# Fitting a minibinder to an anti-sigma factor antagonist

The surface this binder covers is mostly helical: two neighbouring stretches of helix, fringed by loops, that mix nonpolar side chains with serines, threonines and glycines. It belongs to an anti-sigma factor antagonist from Acidobacteriota, and the sequence shown may be one domain of that protein.

Target sequence: MKITKRDHEGITILYPEGKITLGDGDQELGEAVRTVLEAGSRRIILNLSKVSYLDSSGVGELVGCYTSIKNKGGELRICGMNSRIFNLITMTSLHSVFDVKETEEESLAGF

The starting design is a 76-residue minibinder: EEEEDFEEFDEEDFEVLEEESEELRRFFRRMLRLFRLGRLRSARRVRRLIRRNAPHLSPAARRFILRVFRSALRAQ

Modelled complex:
Amino acid sequence: MKITKRDHEGITILYPEGKITLGDGDQELGEAVRTVLEAGSRRIILNLSKVSYLDSSGVGELVGCYTSIKNKGGELRICGMNSRIFNLITMTSLHSVFDVKETEEESLAGF
Amino acid sequence: EEEEDFEEFDEEDFEVLEEESEELRRFFRRMLRLFRLGRLRSARRVRRLIRRNAPHLSPAARRFILRVFRSALRAQ
């Protein structure tokens, strides 16, 4: 799994690409989040527009990342979910826990 | 007490979760709260809480919860 990063006016935006599944990208996002938190970032956007697939392990990785960010006083917004991923997040009620937006622009607004 | 892990979570598992709606969501939210507070520190504790507090959930729902929190522990 490939993850690119952009900084936009003090906001860190991460762009994971590929699948977030057991045995395939299931720790790389967590490592990227820890790295930006260590660098002092506290406003983090995960743009999932290039993530094709997410299983239960991928959900767990998002939960772990969310918890790590919140434990350091940060905030997480997530955007760009395809319909399969959004349905999974909705079924678990995580859409009320994660600050989910449709677009990166919406995630940036008021951040 | 050890049970054999089932291999894969698939689309049929999502349909089961949808059918068990309110009780599963409430238990999942409780587990999530415990995880955020640092009260869920191992897969063994997750299994125990599922067994004690949600014995009527289907095997698919239990596997889903277990896999989520096992992965969340590794991702922290």

Nothing here is measured in a laboratory; every structure and every outcome is a computed prediction. In each round, a script mutates the best binder so far, called the parent sequence, and the variant is compared with it. Mutations always refer to the binder.

## Helices 2 and 4 against the target's helical face

Suppose we claim that E11A+L32R would impair recognition of the target. Is that true? It is, and the predicted loss is large. In the parent, E11 forms a salt bridge with target R84, while L32 rests on target V63 and V97. The variant has no reliable placement on the target. Removing an ion pair and pushing a charge between valines could each be responsible.

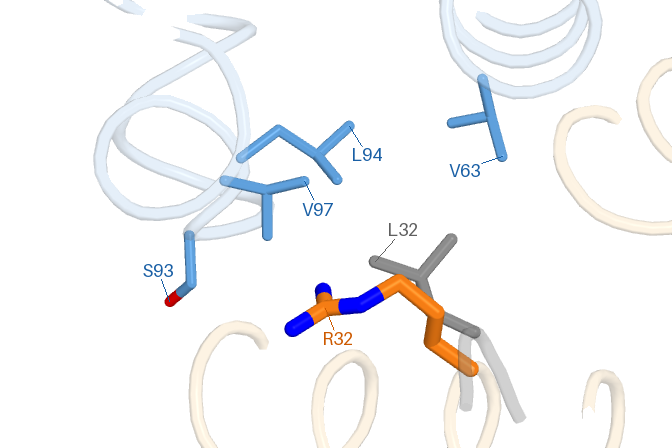
L32R beside target V63, L94 and V97, with the old side chain gray, the new one orange and the target's residues blue. Dashes in these pictures mark polar contacts in a single prediction; the text counts only contacts that most of the models share.

True or false: A72M+R74W would favor binding? False; predicted binding falls sharply, and no dependable complex emerges. Binder A72 sits against target G60 and V63, whereas R74 only grazes target L22, D26 and Q27. An alanine facing a glycine lets two helices approach closely, so methionine may not fit, though the tryptophan could also interfere.

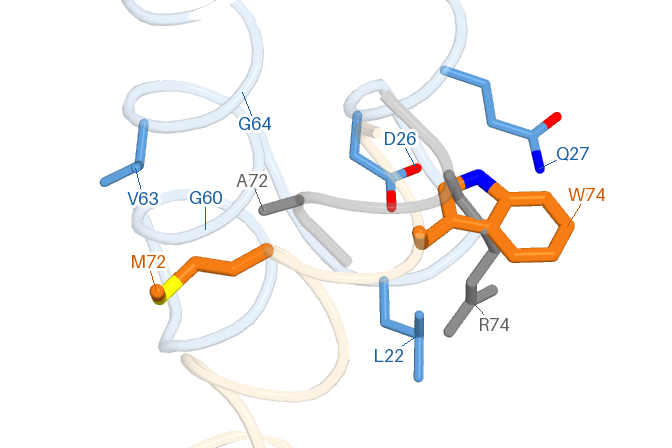
A72M+R74W with target L22, D26, Q27, G60 and V63.

Is binding preserved in the F14Y+R36L+V68T+S71R variant? It is predicted to be preserved and improved, so this becomes the parent sequence. Y14 keeps the phenylalanine's contact with target L88 and trades target M91 for Y53, R84 and I85. L36 still meets target Y66 and adds V97, a natural partner for leucine. T68 stays on target V59 and hydrogen-bonds to the backbone of target S56. R71 gives up the serine's hydrogen bond to the target S57 backbone but forms salt bridges with target D26 and E61. All four changes look sensible, and none can be credited alone.

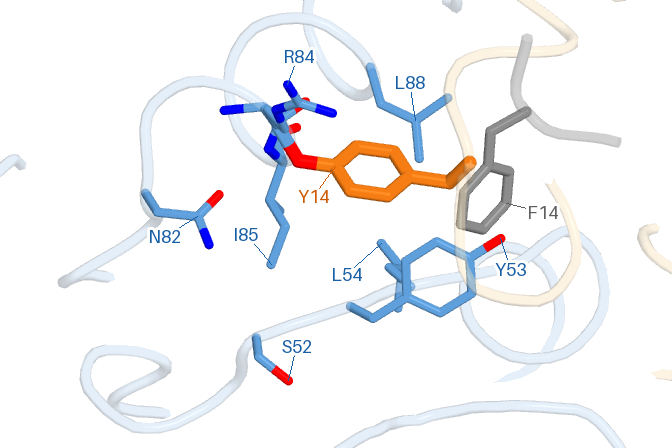
F14Y near target Y53, R84, I85 and L88, with the old binder laid onto the new pose.

If the binder carried F64Y+A72F, would binding get stronger? No, it is expected to weaken greatly, with no trustworthy bound arrangement. F64, which lies on target S56, gains a hydroxyl that may lack a partner. Position 72 again receives a large side chain opposite target G60 and V63, which strengthens the suspicion of crowding.

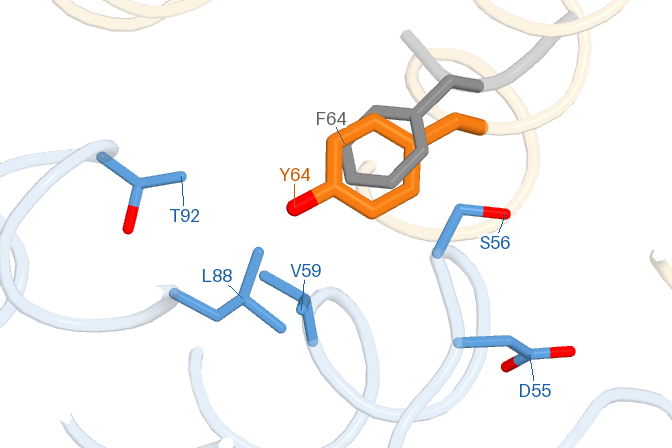
F64Y near target S56, V59, L88 and T92, with the variant laid onto the earlier design's pose.

## The rim and the nonpolar patch

Would E12A+R67P impair recognition? Yes, the prediction is plainly poorer. E12 only brushes target Y53, and the alanine makes no lasting contact. R67 leans on target L22, whereas the proline touches target S56. Although F64 picks up target V59 and L88, Q76 loses target G64. Proline lacks a backbone NH, so it may distort helix 4.

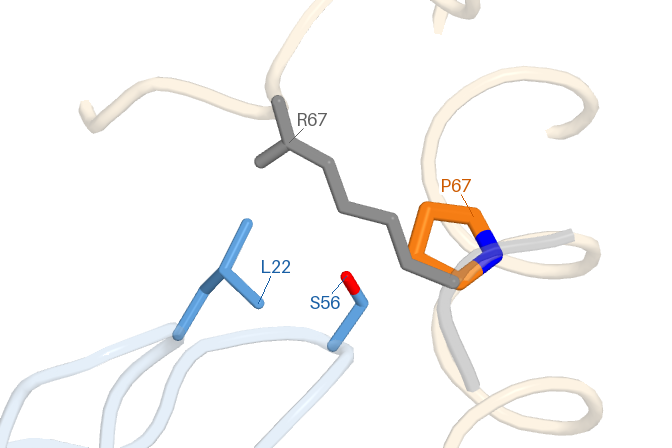
R67P with target L22 and S56.

Is it true that L32Q+L36K would favor binding? No, it is predicted to disfavor binding heavily, leaving the binder without a settled position. In the parent, L32 covers target V63 and L94, and L36 covers target Y66 and V97. Polar replacements probably pay to shed their water and gain little from this greasy patch.

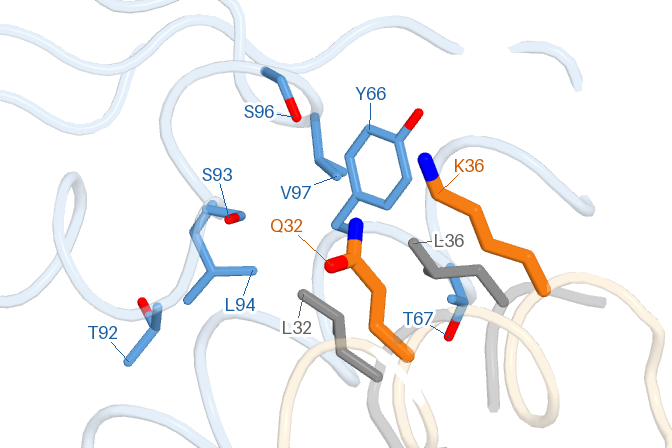
L32Q+L36K near target Y66, L94 and V97, with the variant laid onto the earlier design's pose.

Does binding survive intact with E18A+R29Y? No, predicted binding is reduced. E18 lies along target M91, which the shorter alanine hardly reaches. Tyrosine at 29 touches target S93, as arginine does. New contacts from F9 to target D55 and from F64 to target L88 do not compensate. Thinner cover over the methionine is one possible cause.

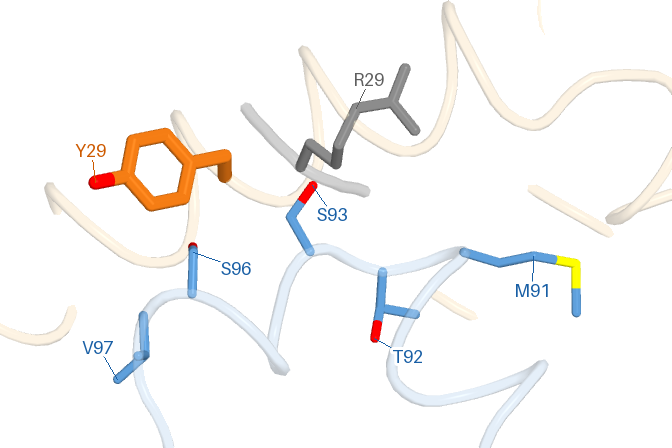
R29Y with target T92, S93 and V97.

Would F6E+T68V make binding stronger? No, it is expected to stay about the same, and the parent sequence is kept. Neither residue at position 6 holds on to the target. V68 loses the threonine's backbone hydrogen bond but still nestles against target S56 and V59. The two side chains are nearly the same shape, which suggests that fit matters more here than the hydroxyl.

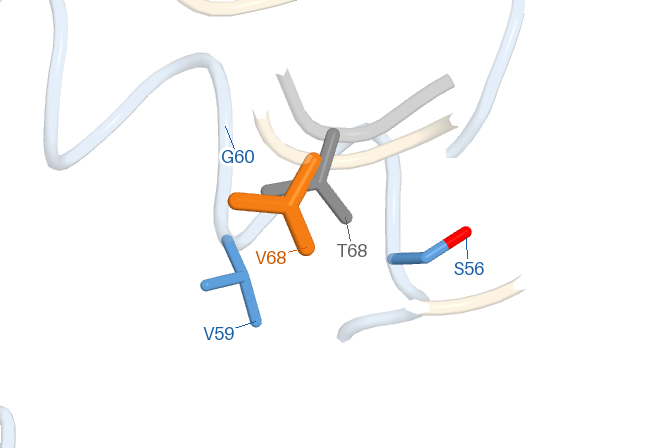
T68V with target S56, V59 and G60.

Take the claim that L17R+Q76D would impair recognition. Does it hold? Yes, the predicted damage is severe, and the binder cannot be placed with confidence. L17 normally lies against target L88 and M91, poor company for a charge. Q76 touches target G64 and hydrogen-bonds to target T67, which a shorter aspartate may not reach.

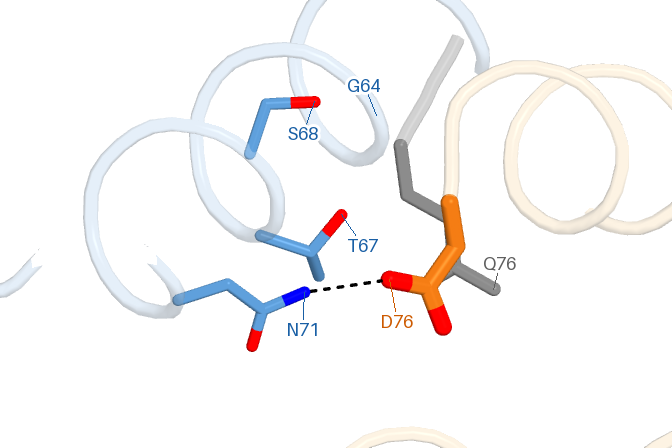
Q76D with target G64, T67 and S68.

## Around target M91 and T92

True or false: S21Y+R25Q would favor binding? True; the prediction improves, and both mutations pass into the parent sequence. S21 has no stable contact, but the tyrosine reaches target M91, and aromatic rings pair well with methionine. Q25 keeps the arginine's contact with that methionine while adding hydrogen bonds to the backbone of target T90 and, through its own backbone, to target S93. L24 also comes onto target M91 as E18 leaves it. Better packing and better hydrogen bonding may both contribute.

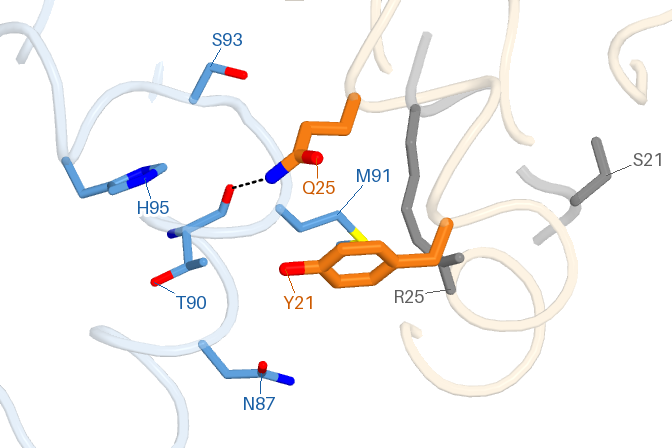
S21Y+R25Q with target T90, M91 and S93.

Is binding preserved with L24F+T68R? No, it is predicted to drop steeply, and no convincing complex forms. L24 touches target M91, while T68 is tucked against target V59 and the S56 backbone. A long, charged arginine seems ill suited to a spot that takes threonine or valine, but this round cannot separate its effect from the phenylalanine's.

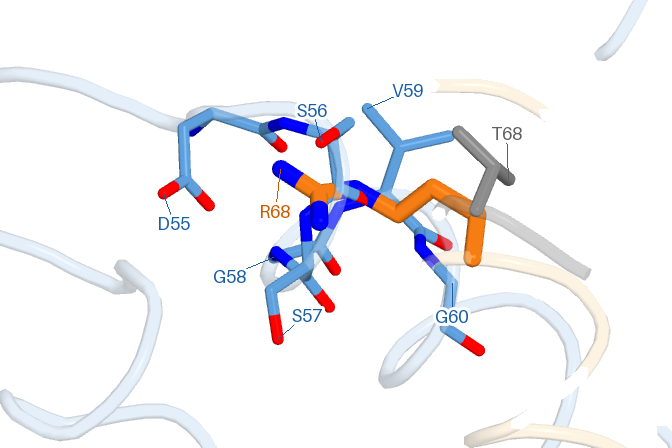
T68R near target S56, V59 and G60, with the variant laid onto the earlier design's pose.

If the binder carried E11M+Y14L+F28N+F35I, would it bind more tightly? No, predicted binding is far weaker, with no reliable pose. E11 only skims target Y53, but the other mutations remove three interface rings. Y14 lies on target Y53 and L88 and hydrogen-bonds to the target L54 backbone, F28 covers target T92, and F35 covers target V63. Smaller side chains likely leave gaps along helix 2.

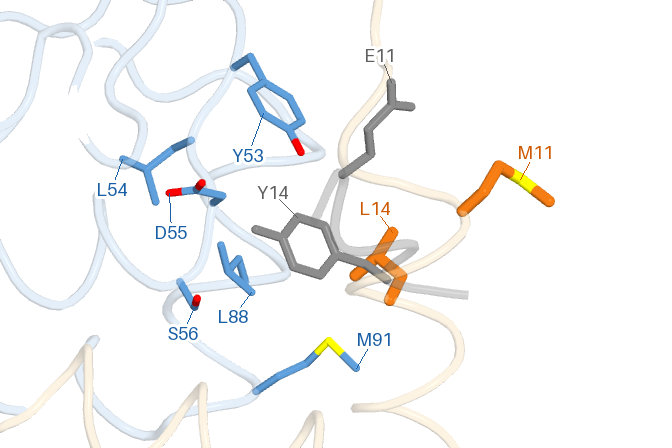
E11M+Y14L with target Y53, L54 and L88.

Is it fair to say that F28V+R29H would impair recognition? It is; the computed loss is large, and the binder's position becomes uncertain. F28 and R29 rest on target T92 and S93 respectively. Both replacements are shorter and may fail to span the gap.

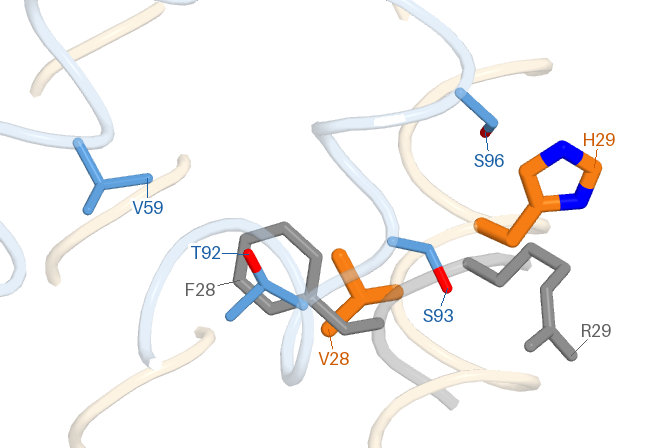
F28V+R29H with target V59, T92 and S93.

Would E11R+F28Y favor binding? No, it is predicted to disfavor it. R11 loses the glutamate's faint touch on target Y53. Y28 still lies on target T92, but F64 loses that threonine and gains target D55. The added hydroxyl may disturb the packing, or the charge reversal at 11 may be costly.

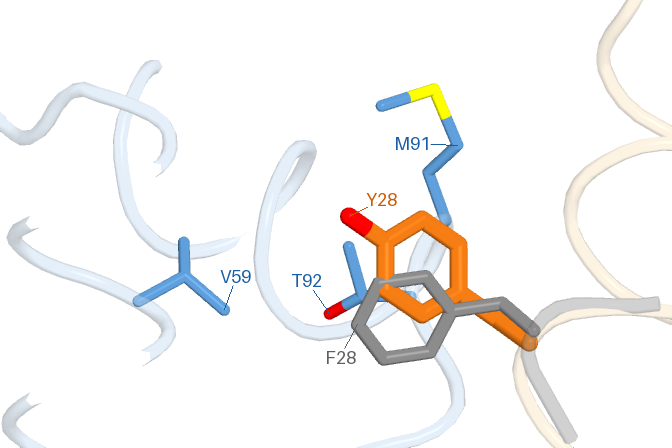
F28Y with target V59, M91 and T92.

Does the L32Y+F64Y variant preserve binding? No, the prediction is much worse and offers no credible complex. L32 fits among target V63, L94 and V97, and F64 against target S56, L88 and T92. Tyrosine adds bulk at the first site and a hydroxyl at both, which these largely nonpolar surroundings may not accept.

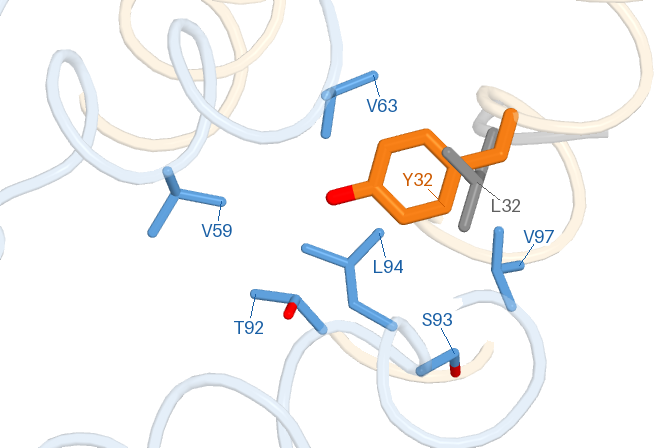
L32Y near target V63, L94 and V97, with the variant laid onto the earlier design's pose.

With F6E+L24F, would binding get stronger? Yes, it is predicted to, and the pair joins the parent sequence. Position 6 remains out of steady contact. F24 covers both target M91 and T92, where leucine reaches only the methionine. R29 gains a hydrogen bond to target S93, although Q25 loses its own and L32 slips off target V97. The wider ring is the likelier source of the gain, which also points to T68R as the trouble in the earlier pairing.

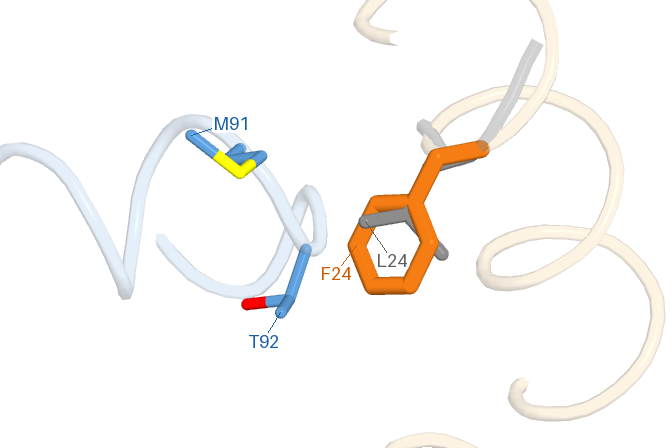
L24F with target M91 and T92.

## Helix 4 and the surface around target G60

Someone states that F28Y+R71Y would impair recognition. True? Yes, predicted recognition declines. Y28 keeps target T92, but Y71 exchanges the salt bridges to target D26 and E61 for contact with target L22, while staying on S57. R29 also loses its hydrogen bond to target S93. Leaving two acids unpaired is a plausible cost, though F28Y has now appeared in two weaker variants.

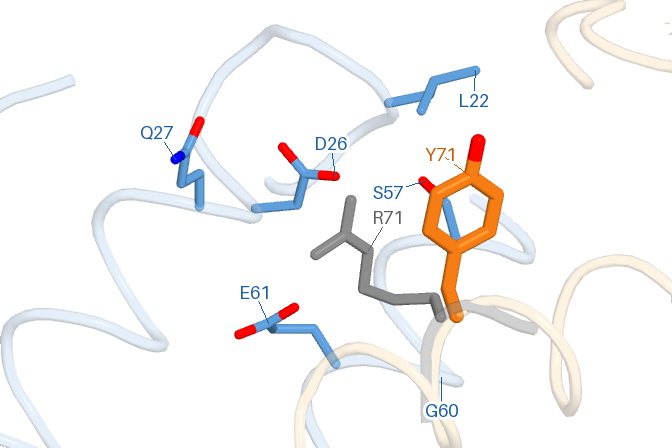
R71Y with target L22, D26, S57 and E61.

True or false: L36I+T68F would favor binding? False; it is predicted to disfavor binding strongly. I36 keeps target V97 but loses Y66. F68 gives up the hydrogen bond to target S56 and spreads across target V59, G60, V63 and L94. Meanwhile, Y14 loses target R84 and Q25 stops packing on target M91. The ring touches more of the target, yet it may wedge the rest of the binder out of place.

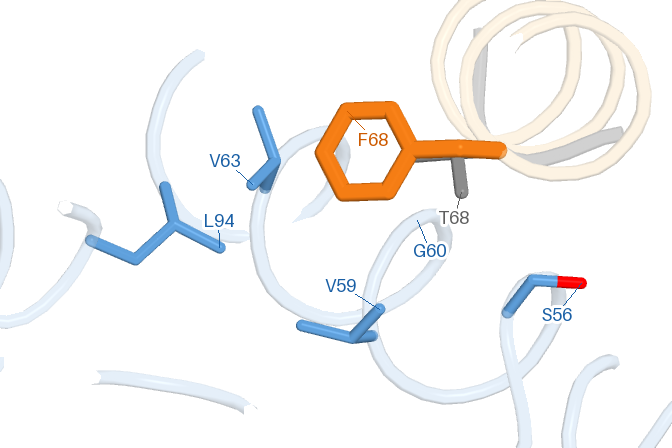
T68F with target S56, V59, G60, V63 and L94.

Is binding preserved in the D10N+Q25E+A72V+Q76F variant? No, predicted binding is greatly reduced, and no well-defined complex remains. D10 scarcely meets target Y53 and R84. Q25 hydrogen-bonds to the target T90 backbone, and glutamate lacks its donor group. Valine adds bulk opposite target G60 and V63, while phenylalanine cannot replace Q76's hydrogen bond to target T67. The blame cannot be divided among them.

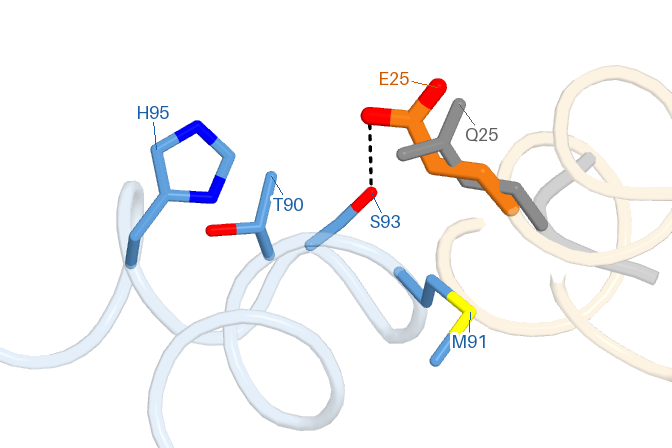
Q25E with target T90, M91 and S93.

## What this target wants

The best design carries F6E+F14Y+S21Y+L24F+R25Q+R36L+V68T+S71R. It is predicted to bind far better than the starting design, with a confidently modelled interface.

Final sequence: EEEEDEEEFDEEDYEVLEEEYEEFQRFFRRMLRLFLLGRLRSARRVRRLIRRNAPHLSPAARRFILRTFRRALRAQ

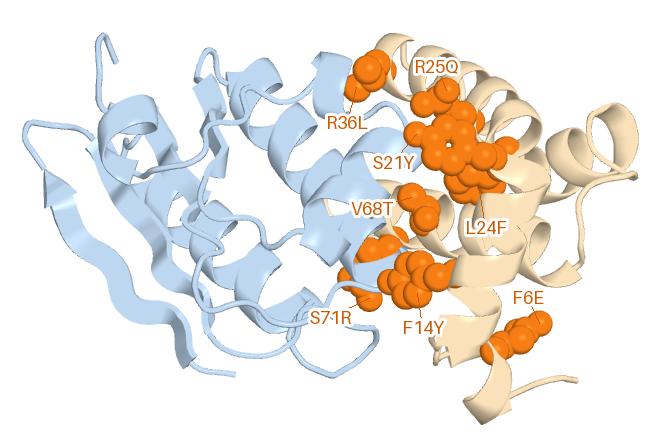
The final complex, with the target pale blue, the binder pale orange and the side chains that differ from the start as orange spheres.

The predictions favor a broad nonpolar face on helix 2. Binder L17, Y21 and F24 surround target M91, with E18 alongside, while F24 and F28 cover target T92. L32, F35 and L36 take the patch formed by target V63, Y66, L94 and V97. At the other end, Y14 meets target Y53, R84 and L88.

On helix 4, they favor F64 against target S56 and L88, threonine or valine at 68, and alanine at 72, where target V59, G60 and V63 appear to leave little room. Polar side chains do well where they have partners: R71 with target D26 and E61, Q25 with the target T90 backbone, R29 with target S93, and Q76 with target T67.

The changes to avoid, judging by the predictions, are bulk at 68 or 72, charged or polar residues at 17, 32 or 36, smaller side chains at 28, tyrosine at 28, 32 or 64, and proline at 67. Because every round combines mutations, these are inferences, and they are firmest where several variants agree.